The target was the Hpt domain-containing protein from Nitratireductor.

Target sequence: MSETIERRLFDLIQLERQTLGDKMLEREVLQLFLQQISDIQTGIAAADDRVRREMAHALAGSARALGAHALADAAARIETGRQEAADLEALIEAARQTRHLVEMRAASS

Starting nanobody, numbered sequentially along the chain: QVQLVETGGGLVQPGGSLRLSCTASGFSISKYPMTWYRQAPGKQRELVAVISGSGGNTNYTDSVRGRFTISRDNTKNMVYLQMNSLKPEDTAVYYCNVIMFDSWGQGTQVTVSS

Backbone model:
């Protein structure tokens, strides 16, 4: 995975800034984010339109704050778009890729 | 449904103190790290203080370290910011939030002026 793509998936400089470089806080935040990603992966396809938009809104905000920009962008398309099958598939794939990097970061902390 | 209501702001002279309160509803703060941010006119919102979900760890941006104290009361679903030795550069609208939430209250205005 190229460094540019990896940074789009998980910008560690932004994560450190948002957590004041505090590793205990970072670990706590990453565990909460992993749970949110898991909820998307297991539940968003079955949810109705309103619930999908609410889940996507919450995820987009969290992902943007923590530096997970590709995931944030994919969630924003669900939140504000027509929710086509391709958009949902892109969100689920972005969630899978982002989860992997978040788990790697949480394990190395 | 998630709501954050900030109170306790006001006008105070340099060197004075204020205690801000944040009441959360629609979720329990007990498992979340909580944060105070501030935004001065014409500036970007900046992080001021953070407190872990347990309350055992706190951290601060350098400009307020030693003057501000963040605390929480999970049984009341509230977060606090004790601000001492206030300076004119602390003038801003203050917001509380979970570090990863994008749902904002109206904030509370703190004005430090003689």
């Amino acid at each position: 995975m190229s460094e540019t793509i990896e940074r789009r998936l998980f910008d560690l400089i932004q994560l450190e800034r948002q957590t004041l470089g505090d590793k205990m806080l970072e670990r706590e935040v990453l565990q909460l984010f992993l749970q949110q990603i898991s909820d998307i992966q297991t539940g968003i396809a079955a949810a109705d339109d309103r619930v999908r938009r609410e889940m996507a809104h919450a995820l987009a905000g969290s992902a943007r704050a923590l530096g997970a920009h590709a995931l944030a962008d994919a969630a924003a398309r669900i939140e504000t778009g027509r929710q086509e099958a391709a958009d949902l598939e892109a969100l689920i794939e972005a969630a899978r890729q982002t989860r992997h990097l978040v788990e790697m970061r949480a394990a190395s902390s | 449904q998630v709501q954050l209501v900030e109170t306790g702001g006001g006008l105070v002279q340099p060197g004075g103190s204020l205690r801000l309160s944040c009441t959360a509803s629609g979720f329990s703060i007990s498992k979340y790290p909580m944060t105070w941010y501030r935004q001065a006119p014409g500036k970007q919102r900046e992080l001021v203080a953070v407190i872990s979900g347990s309350g055992g760890n706190t951290n601060y941006t350098d400009s307020v370290r030693g003057r501000f104290t963040i605390s929480r009361d999970n049984t009341k679903n509230m977060v606090y910011l004790q601000m001492n030795s206030l300076k004119p550069e602390d003038t801003a609208v203050y917001y509380c939030n979970v570090i990863m939430f994008d749902s904002w209250g109206q904030g509370t205005q703190v004005t430090v002026s003689s």

All structures and binding effects described here were computed, not measured.

The first mutant, P33R/G53F, had far weaker predicted binding than the starting nanobody, which served as the baseline. In that design, P33 in CDR1 lay against target L25, E28 and L32, and the backbone of G53 in CDR2 hydrogen-bonded to target E28. The mutant could not be placed reliably on the target. Two bulky side chains may have crowded this helical surface, but their effects could not be separated.

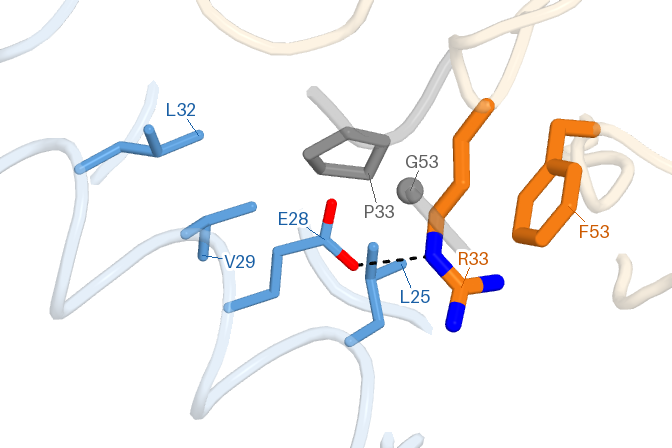
P33R/G53F near target L25, E28, V29 and L32, with old side chains in gray, new ones in orange and target residues in blue. Dashes in these pictures mark polar contacts in a single prediction; the text counts only contacts that most of the models share.

G53N alone left predicted binding about the same, and the baseline was kept. Asparagine preserved the hydrogen bond to target E28. Because the binder made that bond through its backbone, it probably did not depend on having glycine there.

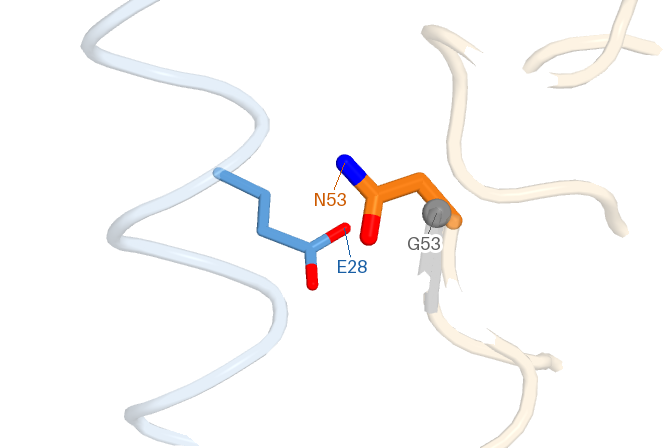
G53N beside target E28.

The CDR3 swap D102E made no appreciable difference to predicted binding and was not adopted. Like aspartate, glutamate touched target G61 and formed a salt bridge with R64, and its longer chain also rested against that arginine. The conserved charge seemed to preserve the interaction, with little gained from the extra reach.

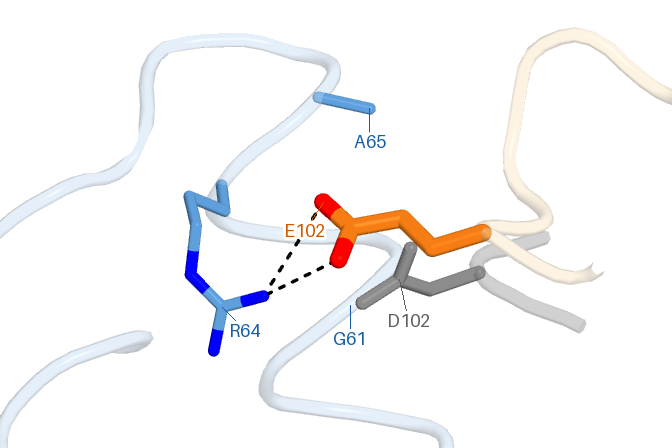
D102E with target G61, R64 and A65.

With I99R, also in CDR3, predicted binding became far weaker. The isoleucine had sat against target Q18, T19 and V29, whereas the mutant gave no dependable model of the complex. A long, charged side chain was probably a poor match for a partly nonpolar spot that had held a compact, branched one.

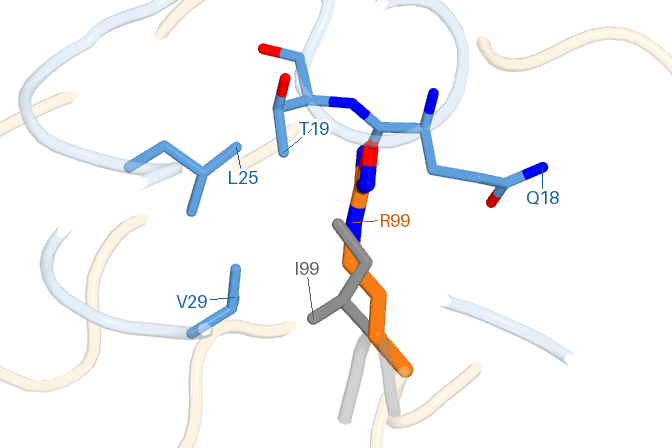
I99R among target Q18, T19, L25 and V29.

G53Y/D102L was predicted to bind more weakly than the baseline. Binder Y53 kept the backbone hydrogen bond to target E28 and also leaned on that residue. L102 touched target A65 in place of G61 and could not form the salt bridge with R64, while binder N59 lost its contact with target L20. Removal of the charge pair was a plausible cause, although neither swap was tested alone.

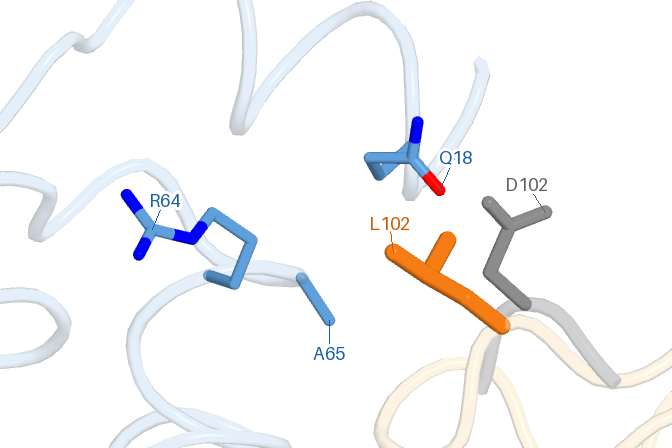
D102L near target Q18, R64 and A65, with the old binder laid onto the new pose.

Pairing the swaps Y32D/G53D weakened predicted binding greatly. Y32 in CDR1 had covered target L32, and G53 had bonded to target E28; the mutant's binding mode was uncertain. One carboxylate would have faced a leucine and the other a like charge, so either could have been unfavorable.

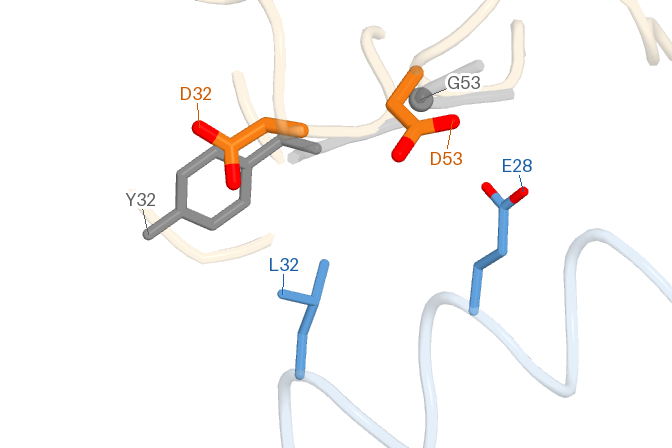
Y32D/G53D with target E28 and L32.

For P33A/M100L, computed binding was far weaker. M100 in CDR3 had reached target L32, F33, S62 and L66, with its backbone hydrogen-bonded to S62, and P33 had also touched target L32. No trustworthy pose emerged for the mutant. Alanine may have lacked the surface and rigidity of the proline ring, or branched leucine may have fitted poorly where flexible methionine had lain.

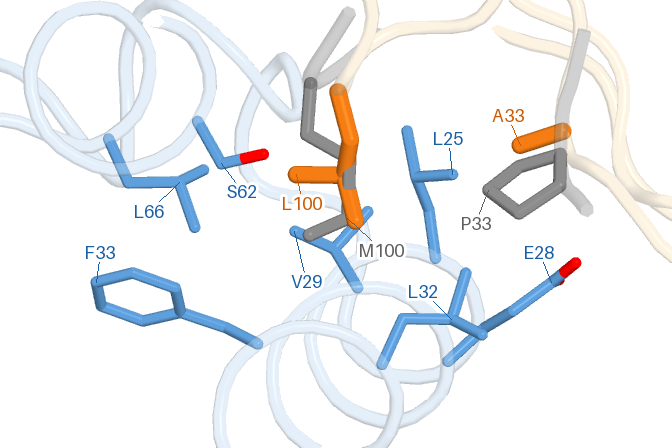
P33A/M100L with target L25, E28, V29, L32, F33, S62 and L66.

P33R/I99T gave much weaker predicted binding, so the starting design remained the baseline. The new contacts could not be assigned with confidence. Both swaps put polar groups where nonpolar side chains had met the target, around its L25 and L32 for P33 and its V29 for I99, which probably disrupted hydrophobic packing.

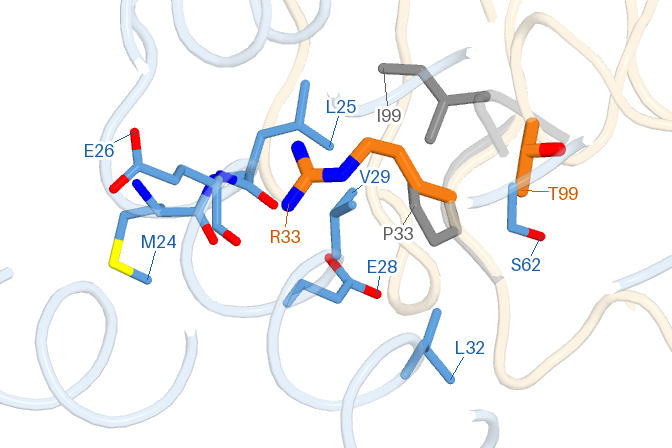
P33R/I99T laid onto the earlier design's pose, with target M24, L25, E26, E28, V29, L32 and S62.

The CDR2 swap V50M strengthened predicted binding, and this mutant became the baseline. Valine had touched target L20 and L25, whereas methionine lay against L25 only. Elsewhere, binder N59 gained packing against target D22 and binder I99 reached target L66, while binder D102 lost contact with target G61. The longer, flexible side chain may have allowed a better overall fit while keeping a nonpolar partner for L25.

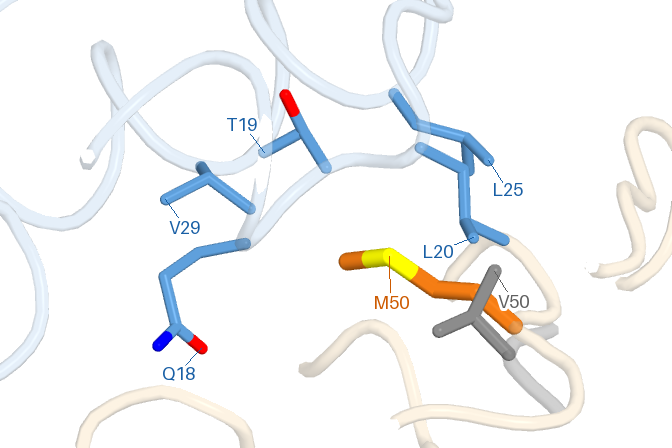
V50M with target Q18, T19, L20, L25 and V29.

Against this baseline, I51L/N57F in CDR2 showed far weaker predicted binding. I51 had only grazed target L25, and L51 made no consistent contact. F57 kept the asparagine's contact with target M24 and added L25, and the backbone of binder S54 gained a hydrogen bond to target E28. However, binder P33 exchanged target L32 for L25, and binder N59 and I99 lost packing against target D22 and V29, respectively. The local gains may have come at the cost of the surrounding fit.

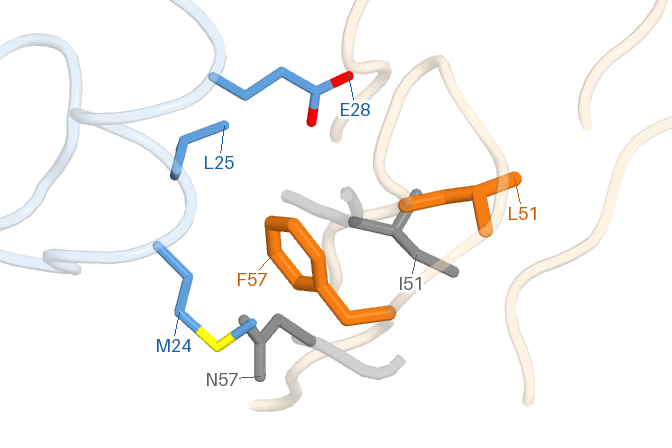
I51L/N57F near target M24, L25 and E28.

Predicted binding was far weaker after the single CDR1 swap K31F. Lysine and phenylalanine both made only glancing contact with target E28 and L32. The one loss was the contact between binder I99 and target L66, so the contacts did not explain an effect of this size.

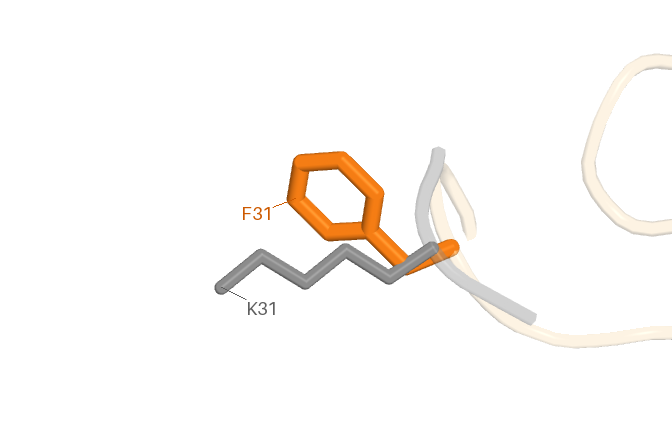
The K31F swap in the binder.

N57D/M100R led to much weaker modelled binding. N57 had touched target M24, and M100 had rested among target V29, L32, F33, S62 and L66. No reliable complex was obtained for the mutant. Placing a charge in that largely hydrophobic patch was probably costly, and D57 may also have been repelled by the nearby target D22.

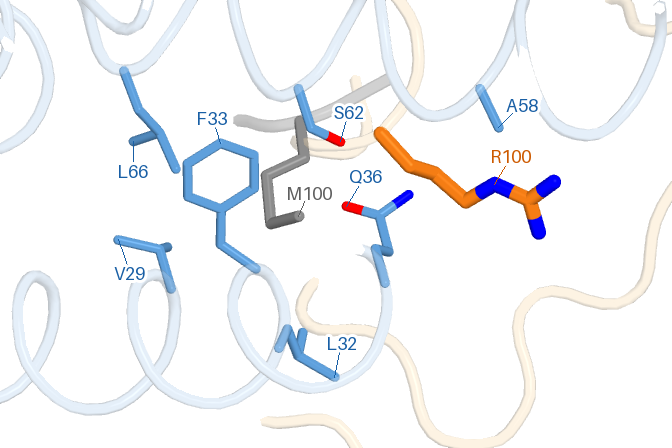
M100R with target V29, L32, F33, Q36, A58, S62 and L66.

The mutant S52Q/I99V was predicted to bind far more weakly. In CDR2, S52 had scarcely reached target L25 and E28, whereas Q52 lay against M24, L25 and E28 and hydrogen-bonded to E28 and the M24 backbone. Binder M50 also gained contact with target T19, and binder S54 a backbone hydrogen bond to target E28. The shorter V99 kept target Q18 and V29 but lost L66. That loss, or the cost of burying a polar glutamine, may have outweighed the added contacts.

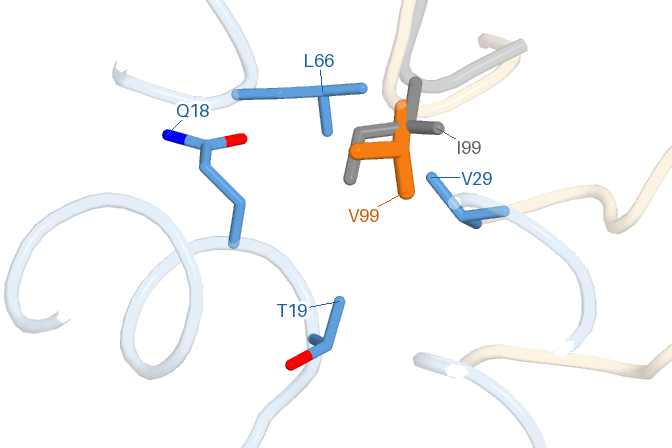
I99V with target Q18, T19, V29 and L66.

G53A/N57H produced stronger predicted binding, and both swaps joined V50M in the baseline. A53 retained the backbone hydrogen bond to target E28. Where N57 had touched only target M24, the binder's new histidine lay against D22, M24 and L25 and hydrogen-bonded to D22. An imidazole ring offers both a flat packing surface and a hydrogen-bond donor, which appeared to suit this mix of acidic and nonpolar residues, although the alanine may also have contributed.

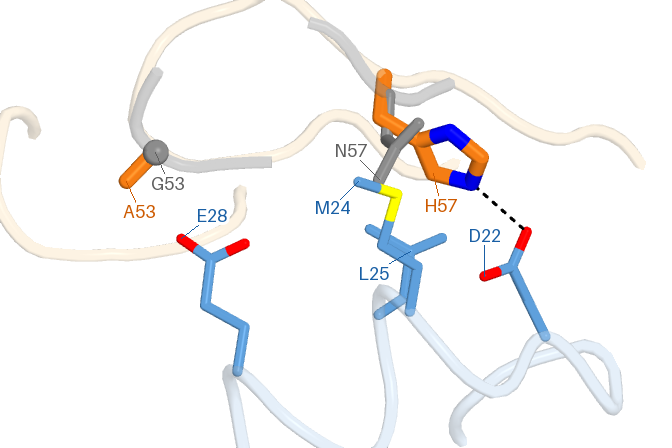
G53A/N57H with target D22, M24, L25 and E28.

With N59Q/M100G, predicted binding was stronger again, and the pair was carried forward. Q59 in CDR2 kept the hydrogen bond and packing with target D22 and also reached L20 in the same target loop. G100 gave up the methionine's hydrophobic contacts and the backbone bond to target S62, merely brushing G61, S62 and A65. Binder Y32 lost target L32, and binder I99 lost target Q18 and V29, but binder D102 gained a hydrogen bond to the target's own H57. Glutamine's reach or a repositioning of CDR3 around the glycine may have helped, though the contacts did not fully account for the gain.

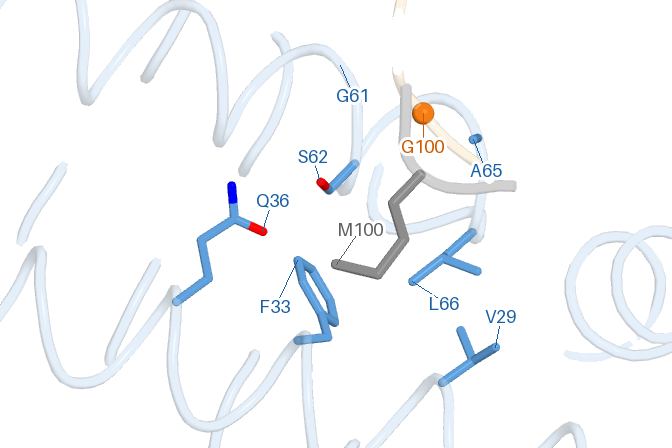
M100G with target V29, F33, Q36, G61, S62, A65 and L66.

The CDR2 pair I51L/T58I weakened predicted binding relative to the new baseline. Position 51 stayed at the fringe of target L25. T58 had lightly touched target D22 and L25, and I58 had no stable contact. So little changed at the interface that an indirect effect on the shape of CDR2 was possible, but the cause remained unclear.

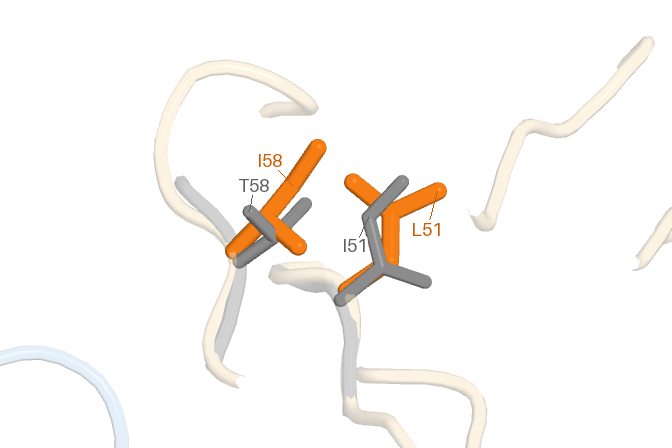
The I51L/T58I swaps in the binder.

Weaker predicted binding followed A53K/I99P. K53 kept the backbone hydrogen bond to target E28 and lay against it, without forming a salt bridge. P99 touched target V29 instead of L66, while binder Y32 regained target L32 and the backbone of binder G100 bonded to target S62. Losing L66 or constraining CDR3 with proline may have offset those gains, although a cost from the lysine could not be excluded.

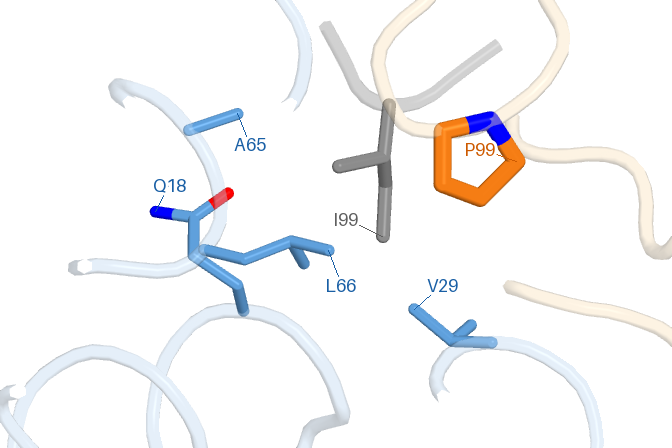
I99P with target Q18, V29, A65 and L66.

P33Y/I51L made computed binding far weaker. P33 had sat against target E28 and L32, I51 had been peripheral, and the mutant adopted no well-defined position on the target. Tyrosine may have been too large for the proline's place. However, every mutant containing I51L had also fared poorly, so the loss could not be assigned to P33Y alone.

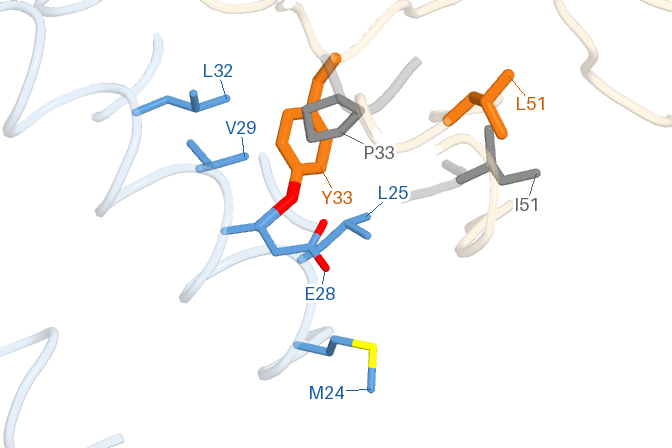
P33Y/I51L with target M24, L25, E28, V29 and L32.

For S52N/D102Y, predicted binding was weaker, and the baseline stood. N52, like serine, only skimmed target L25 and E28. Y102 lost the aspartate's hydrogen bond to target H57 and found no lasting partner, although binder P33 and I99 both gained contact with target V29. Together with the earlier glutamate and leucine mutants, this suggested a preference for an acidic side chain at binder position 102.

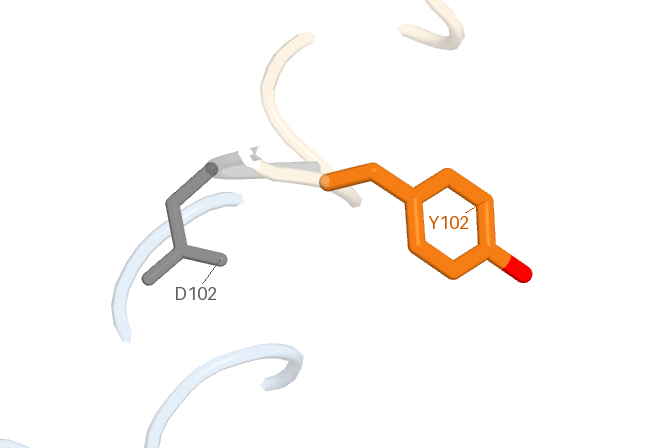
D102Y, with the old binder laid onto the new pose.

The best design overall carried V50M/G53A/N57H/N59Q/M100G. Its predicted binding was far stronger than that of the starting nanobody, and its interface was modelled with confidence.

Final sequence: QVQLVETGGGLVQPGGSLRLSCTASGFSISKYPMTWYRQAPGKQRELVAMISASGGHTQYTDSVRGRFTISRDNTKNMVYLQMNSLKPEDTAVYYCNVIGFDSWGQGTQVTVSS

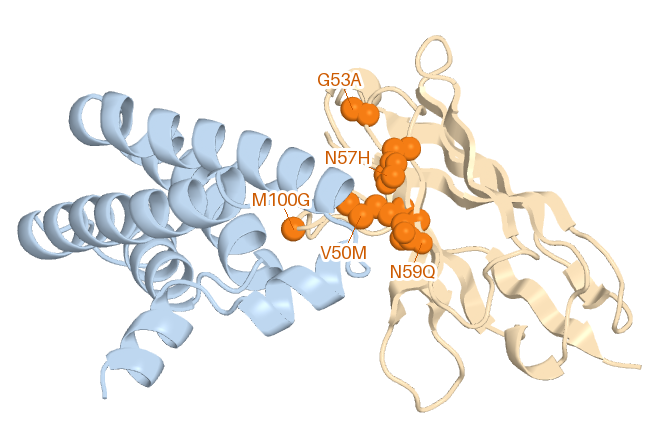
The final complex, with the target in pale blue, the binder in pale orange and side chains that differ from the start as orange spheres.

Overall, the predictions favored a binder that met the target's L20 and D22 loop and the following helix with nonpolar packing and well-placed hydrogen bonds. Framework L47 lay against target Q18 and L20, and a flexible, hydrophobic M50 against target L25. Binder H57 and Q59 supplied side chains that both bonded to target D22 and covered its nonpolar neighbors. A compact P33 met target E28 and L32, and alanine sufficed at position 53, where the bond to E28 came from the backbone. In CDR3, the predictions favored isoleucine at 99, against target L66, and an acidic residue at 102, near target H57 or R64. Position 100 needed no side chain, at least alongside Q59.

The predictions most clearly disfavored arginine at binder position 99 and phenylalanine at 31, each tested alone. Paired swaps also argued, less directly, against replacing P33 or I51, removing the acid at 102, putting arginine at 100, or adding acids near target D22 and E28. Extra contacts were not in themselves a reliable sign of stronger predicted binding.